# Design review: a nanobody against a phage DNA packaging protein

Target, a phage DNA packaging protein (possibly a single domain of it): MSMAVTGLITLEEAKAYLRIDGNEEDDLIARLIASSERLCLDTLRKEEPEETAAFKMAVLFSVAYLYEHREDADYHNLLLTLRSLLFGERKEAF

Starting binder, a 125-residue nanobody (VHH): QVQLVESGGGSVQAGGSLRLSCAASGNTFSTMLYGWFRQGPGKEREGVASIFTRRGGTYYTDSVKGRFTISQDNAKNTIYLQMNSLKPEDTAMYFCAGLVGGRGSSRRGTAGLYWGRGTQVTVSS

A model of the two together, with the target as the first chain:
Amino acid sequence: MSMAVTGLITLEEAKAYLRIDGNEEDDLIARLIASSERLCLDTLRKEEPEETAAFKMAVLFSVAYLYEHREDADYHNLLLTLRSLLFGERKEAF
Amino acid sequence: QVQLVESGGGSVQAGGSLRLSCAASGNTFSTMLYGWFRQGPGKEREGVASIFTRRGGTYYTDSVKGRFTISQDNAKNTIYLQMNSLKPEDTAMYFCAGLVGGRGSSRRGTAGLYWGRGTQVTVSS
């Protein structure tokens, strides 16, 4: 089973974003990266990642959200938020 | 229920500097991170920088690393983007965004996204 989907967001990048210095949570963070990349790819309906800042920011947002709220995460609203980030939705876009 | 108002845009010569501000008001304690995005002429909106409010971690897109700095002043509920060594390619409408995901929003653990109206940055050669 491969938990690392794309490698666009590395463990080191995610830990820097979360400001985590130790290694005690490496397995958790790696799983959150993989889950978040999968969520973003599924939202885009793509098999391969986009190497864009918007995609990377969406993955990092999802990692941070799930790291902070994994016991009470609202996955429905998470996916709606990711969709908005990844498709650049605005009031004017509709 | 968060409102975001950007300011500080304007016209500058290449090599110049600008500081953008994003004033947040309303129920801001649930905001997990703020981000700056931009949209240039004929281009799609792209991410520029983000800051994880609770811990202060930052992310920058490659094209602005070393030139732009995102920061926050929690006492003023304001997020800044210091833009140095500006290039014509940085010409864009700049948008502030806030992402909710904490206690005290409409529900615990809820995620959400809100945007400002944008501020124009124009960099001439």
């Amino acid at each position: 089973m491969s938990m690392a989907v794309t490698g666009l967001i590395t463990l080191e990048e995610a830990k820097a974003y979360l400001r985590i210095d130790g290694n005690e949570e490496d397995d958790l963070i790696a799983r959150l990266i993989a889950s978040s990349e999968r969520l973003c790819l599924d939202t885009l309906r793509k098999e391969e990642p986009e190497e864009t800042a918007a995609f990377k920011m969406a993955v990092l947002f999802s990692v941070a959200y799930l790291y902070e709220h994994r016991e009470d995460a609202d996955y429905h609203n998470l996916l709606l938020t990711l969709r908005s980030l990844l498709f650049g939705e605005r009031k004017e876009a509709f | 229920q968060v409102q975001l108002v950007e300011s500080g845009g304007g016209s500058v010569q290449a090599g110049g500097s600008l500081r953008l501000s994003c004033a947040a008001s309303g129920n801001t304690f649930s905001t997990m991170l703020y981000g700056w995005f931009r949209q240039g002429p004929g281009k799609e909106r792209e991410g520029v920088a983000s800051i994880f409010t609770r811990r202060g971690g930052t992310y920058y897109t490659d094209s602005v690393k070393g030139r732009f700095t995102i920061s926050q002043d929690n006492a003023k509920n304001t997020i800044y983007l210091q833009m140095n060594s500006l290039k014509p390619e940085d010409t864009a409408m700049y948008f502030c965004a806030g992402l909710v995901g904490g206690r005290g929003s409409s529900r615990r653990g809820t995620a959400g996204l809100y945007w400002g109206r944008g501020t124009q940055v124009t960099v001439s050669s």

Numbering runs sequentially along each chain and follows no antibody scheme. All structures and binding effects here are computed, and experiments might give different results.

## The site

The site is mostly helical. Target Tyr17, Met57, Leu60, Phe61, Ala64, Tyr65 and Leu85 offer a largely nonpolar surface. Polar partners on the target include Glu68, His69, Thr81, Ser84 and the backbone around Leu18 and Arg19, where a helix gives way to a loop.

In the starting nanobody, CDR2 meets the target through Ser50, Phe52, Arg54, Arg55 and Tyr59, with both arginines forming salt bridges to target Glu68. CDR1 contributes Met32 and Leu33, CDR3 adds Leu99, Ala111 and Leu113, and framework Phe37 rests against target Met57 and Leu85.

## S50K+Y59N

This variant ranks far worse than the starting design, which remains the parent sequence. Before the swaps, binder Ser50 touches target Met57, while binder Tyr59 lies across target Tyr17, Lys56, Met57 and Leu60. The variant has no reliable modelled pose. Adding a charge beside this mostly nonpolar patch and removing a ring from it could each be costly.

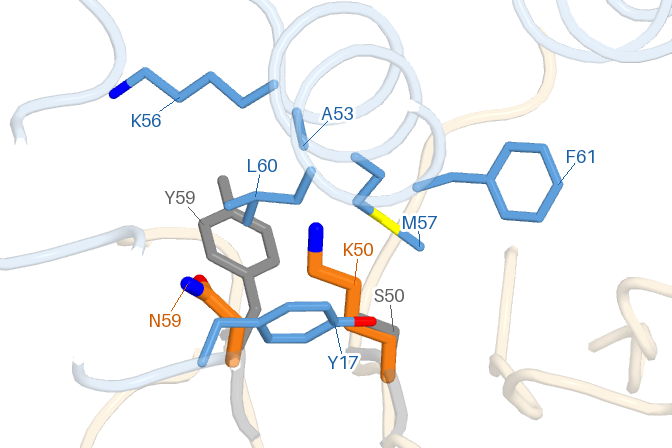
S50K+Y59N overlaid on the earlier pose near target Tyr17, Met57 and Leu60, with old side chains gray, new ones orange and target residues blue. Only one of the repeated predictions is pictured each time, with dashes for its possible hydrogen bonds; only those that persist from model to model count as bonds in the text.

## A111Y

A111Y leaves predicted binding about the same and is not kept. In CDR3, Ala111 sits against target Asn77, whereas the tyrosine only grazes target Asn77 and Lys91. In this pose the larger side chain apparently finds little surface to bury.

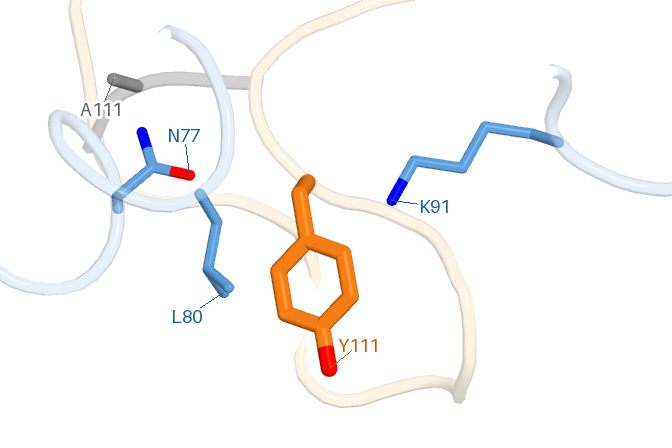
A111Y near target Asn77, Leu80 and Lys91, with the old binder overlaid on the new pose.

## Y59R

Y59R brings a large predicted loss, so the parent sequence stands. The tyrosine covers the target patch around Tyr17 and Leu60, and with arginine the binder cannot be placed with confidence. A flexible, charged side chain is probably a poor substitute for a flat ring here, particularly beside the target's positive Lys56.

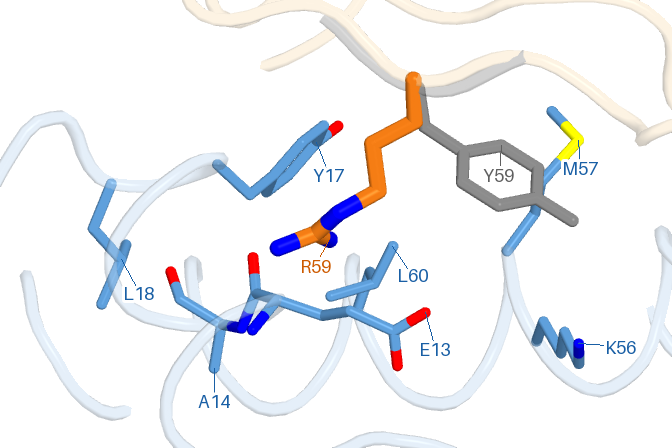
Y59R overlaid on the earlier pose, with target Tyr17, Lys56, Met57 and Leu60.

## L113W

The calculation disfavors L113W, and it is dropped. Leu113 of CDR3 contacts target Ser84 on a helix. Tryptophan may be too bulky for that spot, although the variant yields no dependable pose in which to check this.

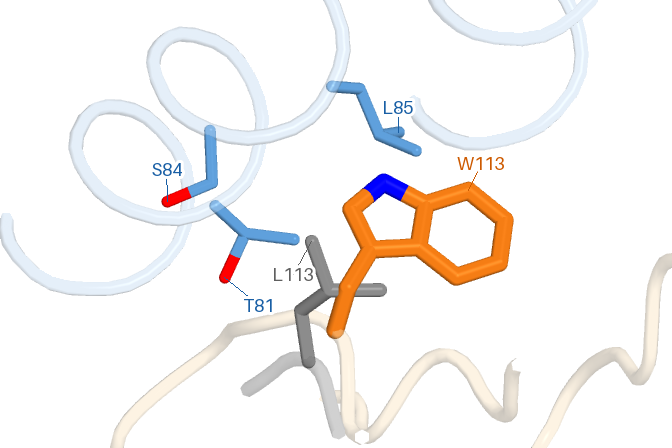
L113W overlaid on the earlier pose, with target Thr81, Ser84 and Leu85.

## S50P+G109F

Together these swaps are predicted to diminish binding, and neither is kept. Binder Ser50 touches target Met57, while Gly109 in CDR3 has no consistent partner. The variant's placement is uncertain. Proline could disturb the strand leading into CDR2, or losing glycine could restrict CDR3.

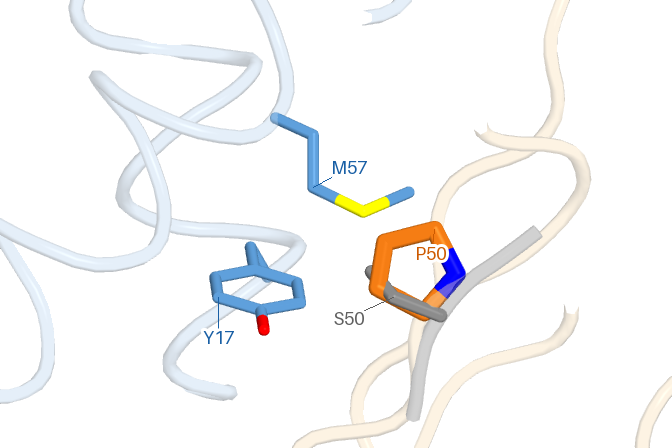
S50P beside target Tyr17 and Met57.

## S50Y+L99V

This pair ranks worse and is set aside. Binder Tyr50 still touches target Met57, but the shorter Val99 in CDR3 keeps only target Phe61, giving up leucine's contacts with Thr81 and Leu85. The pose shifts: binder Arg45 reaches target Gly88 and Glu89, while binder Phe37 leaves target Met57 and binder Phe52 leaves target Leu18 and Glu68. The lost packing may outweigh the new contacts, and either swap could be responsible.

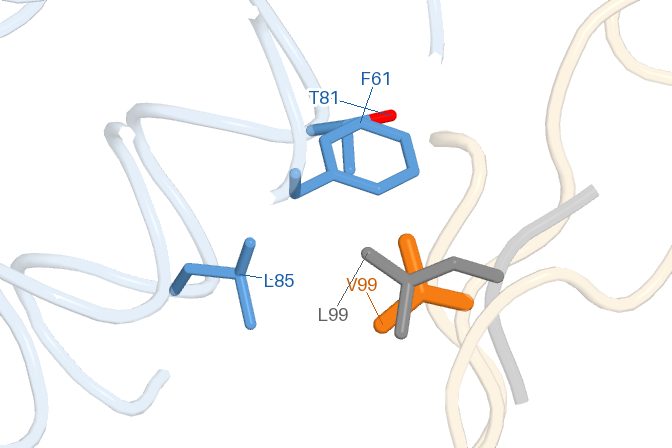
L99V with target Phe61, Thr81 and Leu85.

## L99I

L99I is predicted to boost binding, and the variant becomes the parent sequence. Isoleucine retains leucine's contacts with target Phe61 and Leu85 but loses Thr81, so the contacts alone do not explain the gain. Its different branching may suit the nonpolar surface better.

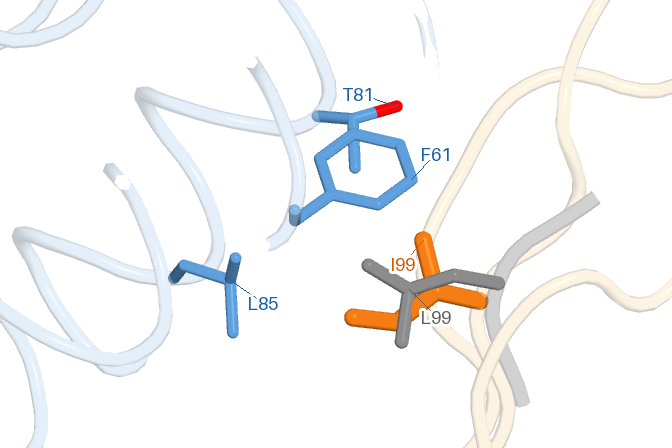
L99I with target Phe61, Thr81 and Leu85.

## L33G+Y114F

The calculation favors this variant, and both swaps join L99I. In the parent sequence, Leu33 of CDR1 touches target Tyr17 and Phe61, and glycine gives up that packing. In CDR3, Phe114 meets target Ala93, where tyrosine has no lasting contact. The backbone of binder Gly112 gains a hydrogen bond to target Thr81, while binder Ser50 loses its bond to target Tyr17. The benefit could come from extra room at position 33, the new nonpolar contact, or both.

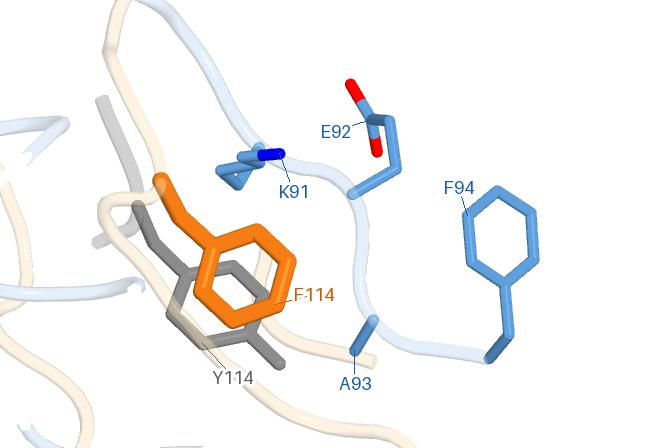
Y114F near target Lys91, Glu92, Ala93 and Phe94.

## I99F

I99F gives a predicted gain and is carried forward. Like isoleucine, the phenylalanine lies against target Phe61 and Leu85, and the backbone of binder Gly102 now hydrogen-bonds to target Tyr65. The broader ring plausibly fills this hydrophobic space more fully. It is tested only with binder Gly33 present, so it may depend on the room left there.

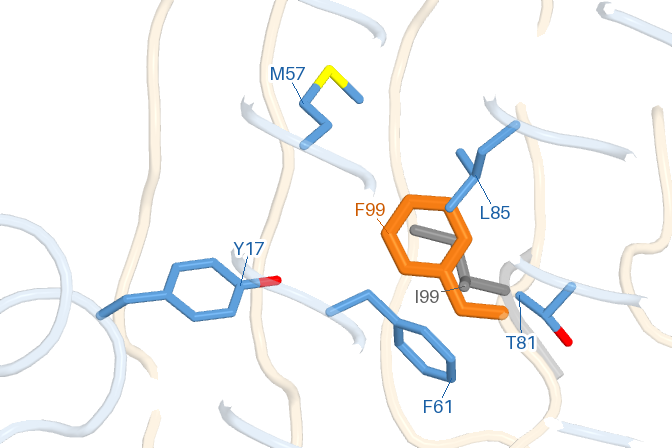
I99F among target Tyr17, Met57, Phe61, Thr81 and Leu85.

## Y59R+L113Y

This combination is predicted to destabilize the complex greatly and is rejected. It replaces binder Tyr59 on the target's Tyr17 patch and binder Leu113, which now touches target Ser84 and Leu85. No trustworthy pose emerges. Y59R alone causes a large predicted loss in the starting design, so this result says little about L113Y.

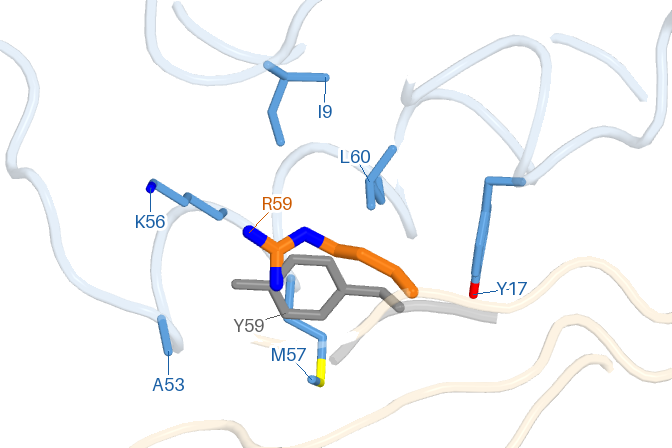
Y59R with target Tyr17, Ala53, Lys56, Met57 and Leu60.

## R55D

R55D ranks worse, so the arginine stays. Arg55 of CDR2 lies along target Leu18 and Arg19 and hydrogen-bonds to the Leu18 backbone. Aspartate touches target Arg19 and bonds to it through its own backbone, but loses Leu18. As the pose shifts, hydrogen bonds from binder Gly56, Gly102 and Trp115 to target Arg19, Tyr65 and Glu89, respectively, disappear. Arginine's reach and donor groups seem more useful than a charge opposite to that of target Arg19.

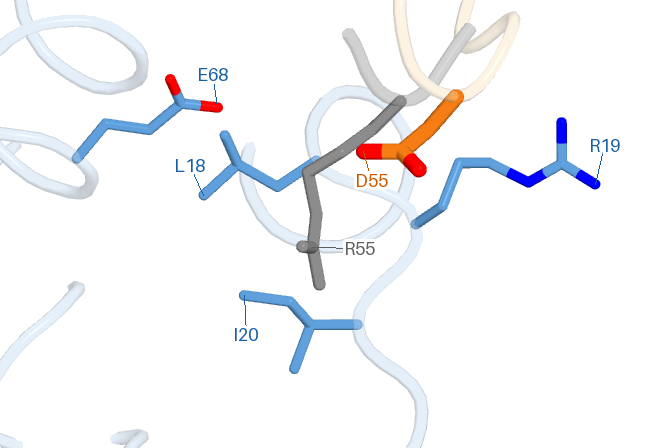
R55D near target Leu18, Arg19, Ile20 and Glu68.

## S50Y+R54L

The calculation strongly disfavors this pair, and the parent sequence is unchanged. Binder Ser50 sits against target Met57, and binder Arg54 forms a salt bridge with target Glu68. Leucine cannot make that bridge, and tyrosine may crowd position 50. Without a credible pose for the variant, both explanations remain tentative.

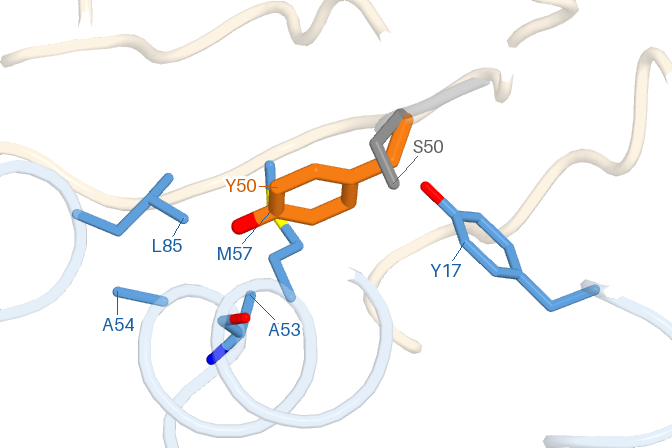
S50Y overlaid on the earlier pose, with target Tyr17, Ala54 and Met57.

## R55E+Y59T

A large predicted loss follows these CDR2 swaps, and both are discarded. The variant cannot be reliably positioned. Glutamate's side chain cannot donate arginine's hydrogen bond to the target Leu18 backbone, and threonine is probably too small to cover target Tyr17, Lys56, Met57 and Leu60 as tyrosine does.

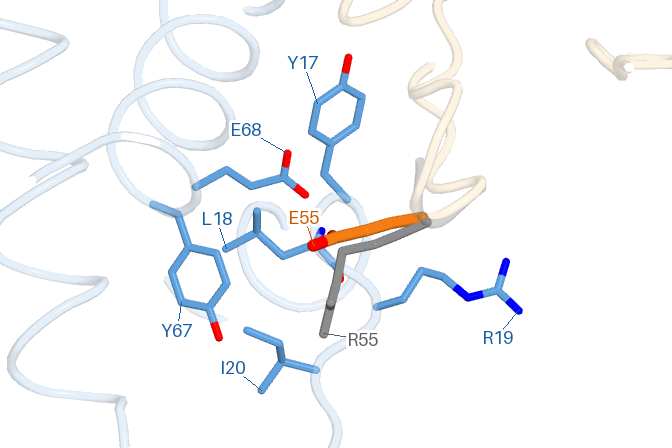
R55E overlaid on the earlier pose, with target Leu18, Arg19 and Glu68.

## G102I+A111Y

These CDR3 swaps are predicted to stabilize the complex, and both enter the parent sequence. Binder Ile102 has no persistent target contact and loses glycine's backbone bond to target Tyr65. Whereas binder Ala111 only brushes target Asn77, Tyr111 settles against target Tyr65 and His69 and hydrogen-bonds to the histidine.

The pose shifts as well. Binder Phe37 gains target Ala54, binder Ser50 gains target Phe61, and binder Arg55 bonds to the target Arg19 backbone. Binder Met32 and Phe99 leave target Phe61, and binder Gly56 loses its bond to target Arg19. Since A111Y alone is neutral in the starting design, its new role probably depends on G102I, the swaps adopted earlier, or both.

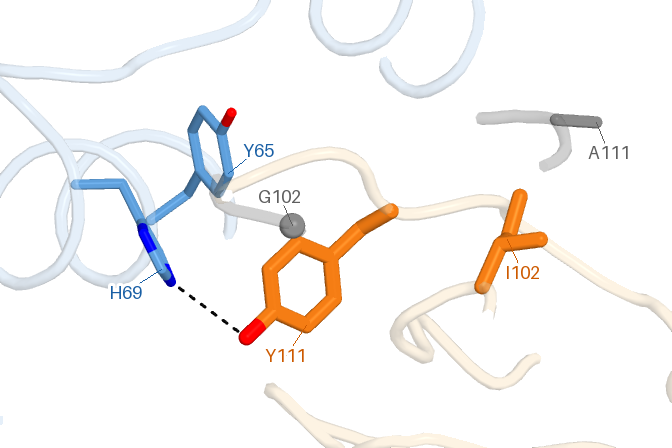
G102I+A111Y with target Tyr65 and His69, the old binder overlaid on the new pose.

## R54D

R54D is predicted to diminish binding and is not adopted. The salt bridge from binder Arg54 to target Glu68 gives way to neighboring negative charges, making repulsion a likely cause. Hydrogen bonds from binder Gly109 to target Tyr65 and from binder Thr110 to target Asp74 also vanish. New contacts, including binder Met32 with target His69 and binder Phe99 with target Phe61, apparently do not compensate.

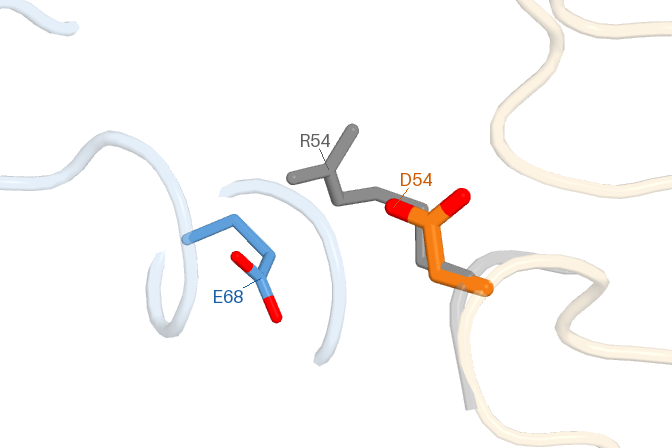
R54D beside target Glu68.

## Y59V+G109S

This variant ranks far worse and is dropped. Binder Val59 keeps target Tyr17, Lys56 and Leu60 but misses Ala53 and Met57, which the tyrosine reaches. Binder Ser109 preserves glycine's backbone bond to target Tyr65, touches target His69 and Asp72, and bonds to the Asp72 backbone. Among other changes, binder Arg55 trades its bonds to the target backbone for a salt bridge with Glu68. Losing the ring is the likelier cause, though the swaps are not separated.

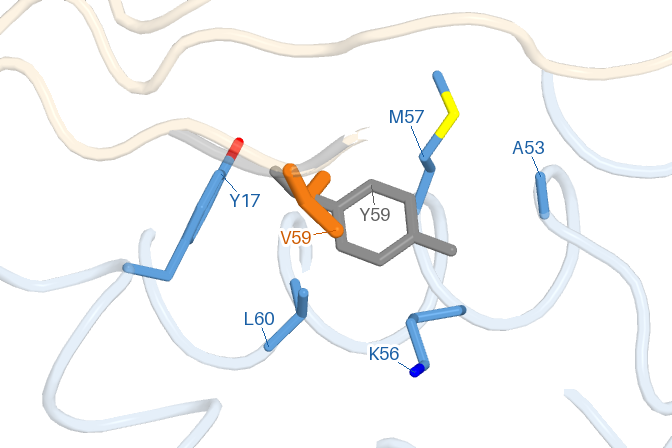
Y59V with target Tyr17, Ala53, Lys56, Met57 and Leu60.

## Y59Q+G109V

Predicted binding diminishes sharply with this pair, so the parent sequence stays. Binder Gln59 retains only target Tyr17 and Leu60, and binder Val109 loses glycine's backbone bond to target Tyr65. Hydrogen bonds from binder Arg55, Thr110 and Tyr111 to target Leu18, Asp74 and His69, respectively, also break. Poorer coverage by CDR2 and a disturbed CDR3 may both contribute.

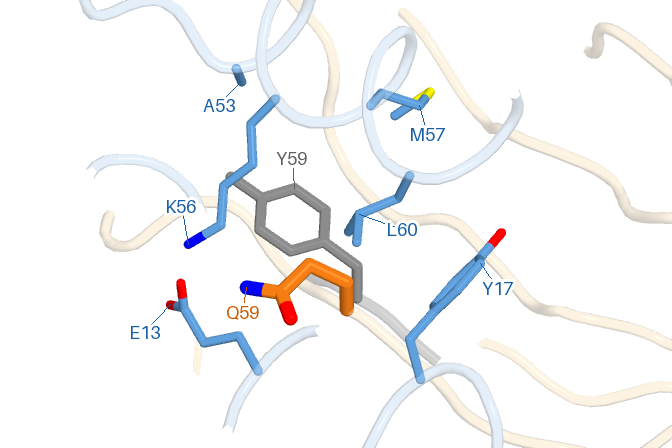
Y59Q with target Tyr17, Ala53, Lys56, Met57 and Leu60.

## Y59W+R108L

The calculation puts this variant roughly level with the parent sequence, which is retained. Binder Trp59 covers target Tyr17, Ala53, Lys56, Met57 and Leu60, just as tyrosine does. In CDR3, Arg108 skims target Asp72, and its leucine replacement skims target His69. Binder Ser50 regains its bond to target Tyr17, and binder Phe99 returns to target Phe61. With position 108 so peripheral, the result suggests that another large aromatic can serve at 59.

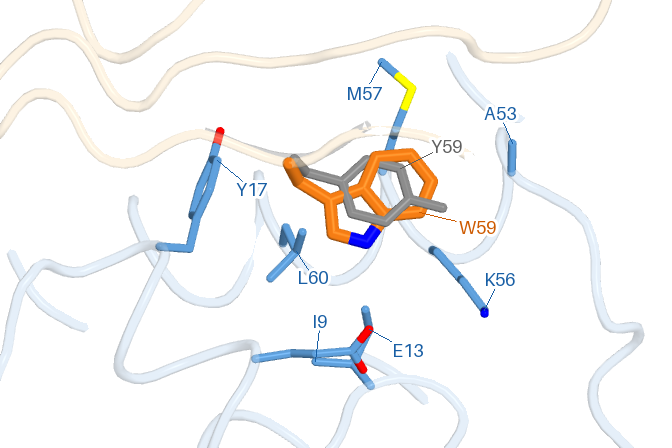
Y59W with target Tyr17, Ala53, Lys56, Met57 and Leu60.

## The final design

The best design overall carries L33G+I99F+G102I+A111Y+Y114F, with I99F following L99I. It ranks far better than the start, and its interface is predicted with confidence.

Final sequence: QVQLVESGGGSVQAGGSLRLSCAASGNTFSTMGYGWFRQGPGKEREGVASIFTRRGGTYYTDSVKGRFTISQDNAKNTIYLQMNSLKPEDTAMYFCAGFVGIRGSSRRGTYGLFWGRGTQVTVSS

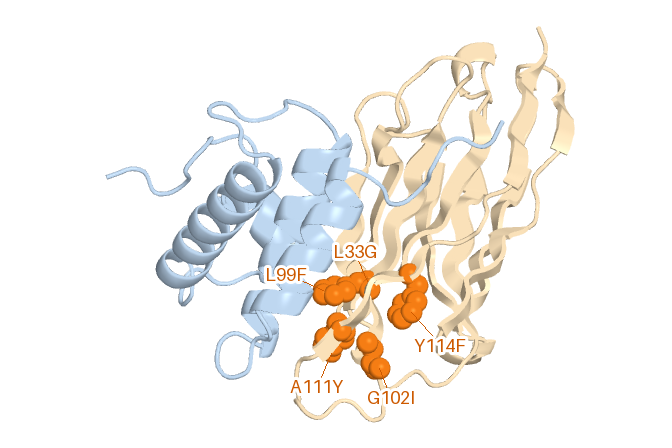
The final complex, with the target pale blue, the binder pale orange and side chains that differ from the start as orange spheres.

## What this target wants from a binder

Most consistently, the predictions favor a large aromatic at binder position 59, spanning target Tyr17, Ala53, Lys56, Met57 and Leu60. Tyrosine serves and tryptophan appears tolerated. Every variant with a nonaromatic residue there ranks far worse, although only arginine is tested alone.

They also favor arginine at binder position 54, paired with target Glu68, and at 55, bonding to the target backbone at Leu18 and Arg19. Acidic residues are best avoided at both. Serine is the safer choice at binder position 50: lysine, proline and tyrosine all occur in disfavored variants, though always alongside another swap.

In CDR3, the calculation prefers phenylalanine at 99, which finishes against target Tyr65 and Thr81, and leucine over tryptophan at 113. Binder Tyr111 is favored together with Ile102, in a pose where it reaches target Tyr65 and His69. Binder Gly33 and Phe114 are likewise supported only as a pair.

Binder Met32, Phe37, Phe52 and Trp115 supply further nonpolar packing, and binder Gly109 and Thr110 hydrogen-bond to target Tyr65 and Asp74. No variant isolates these positions, so the case for keeping them rests mainly on their modelled contacts.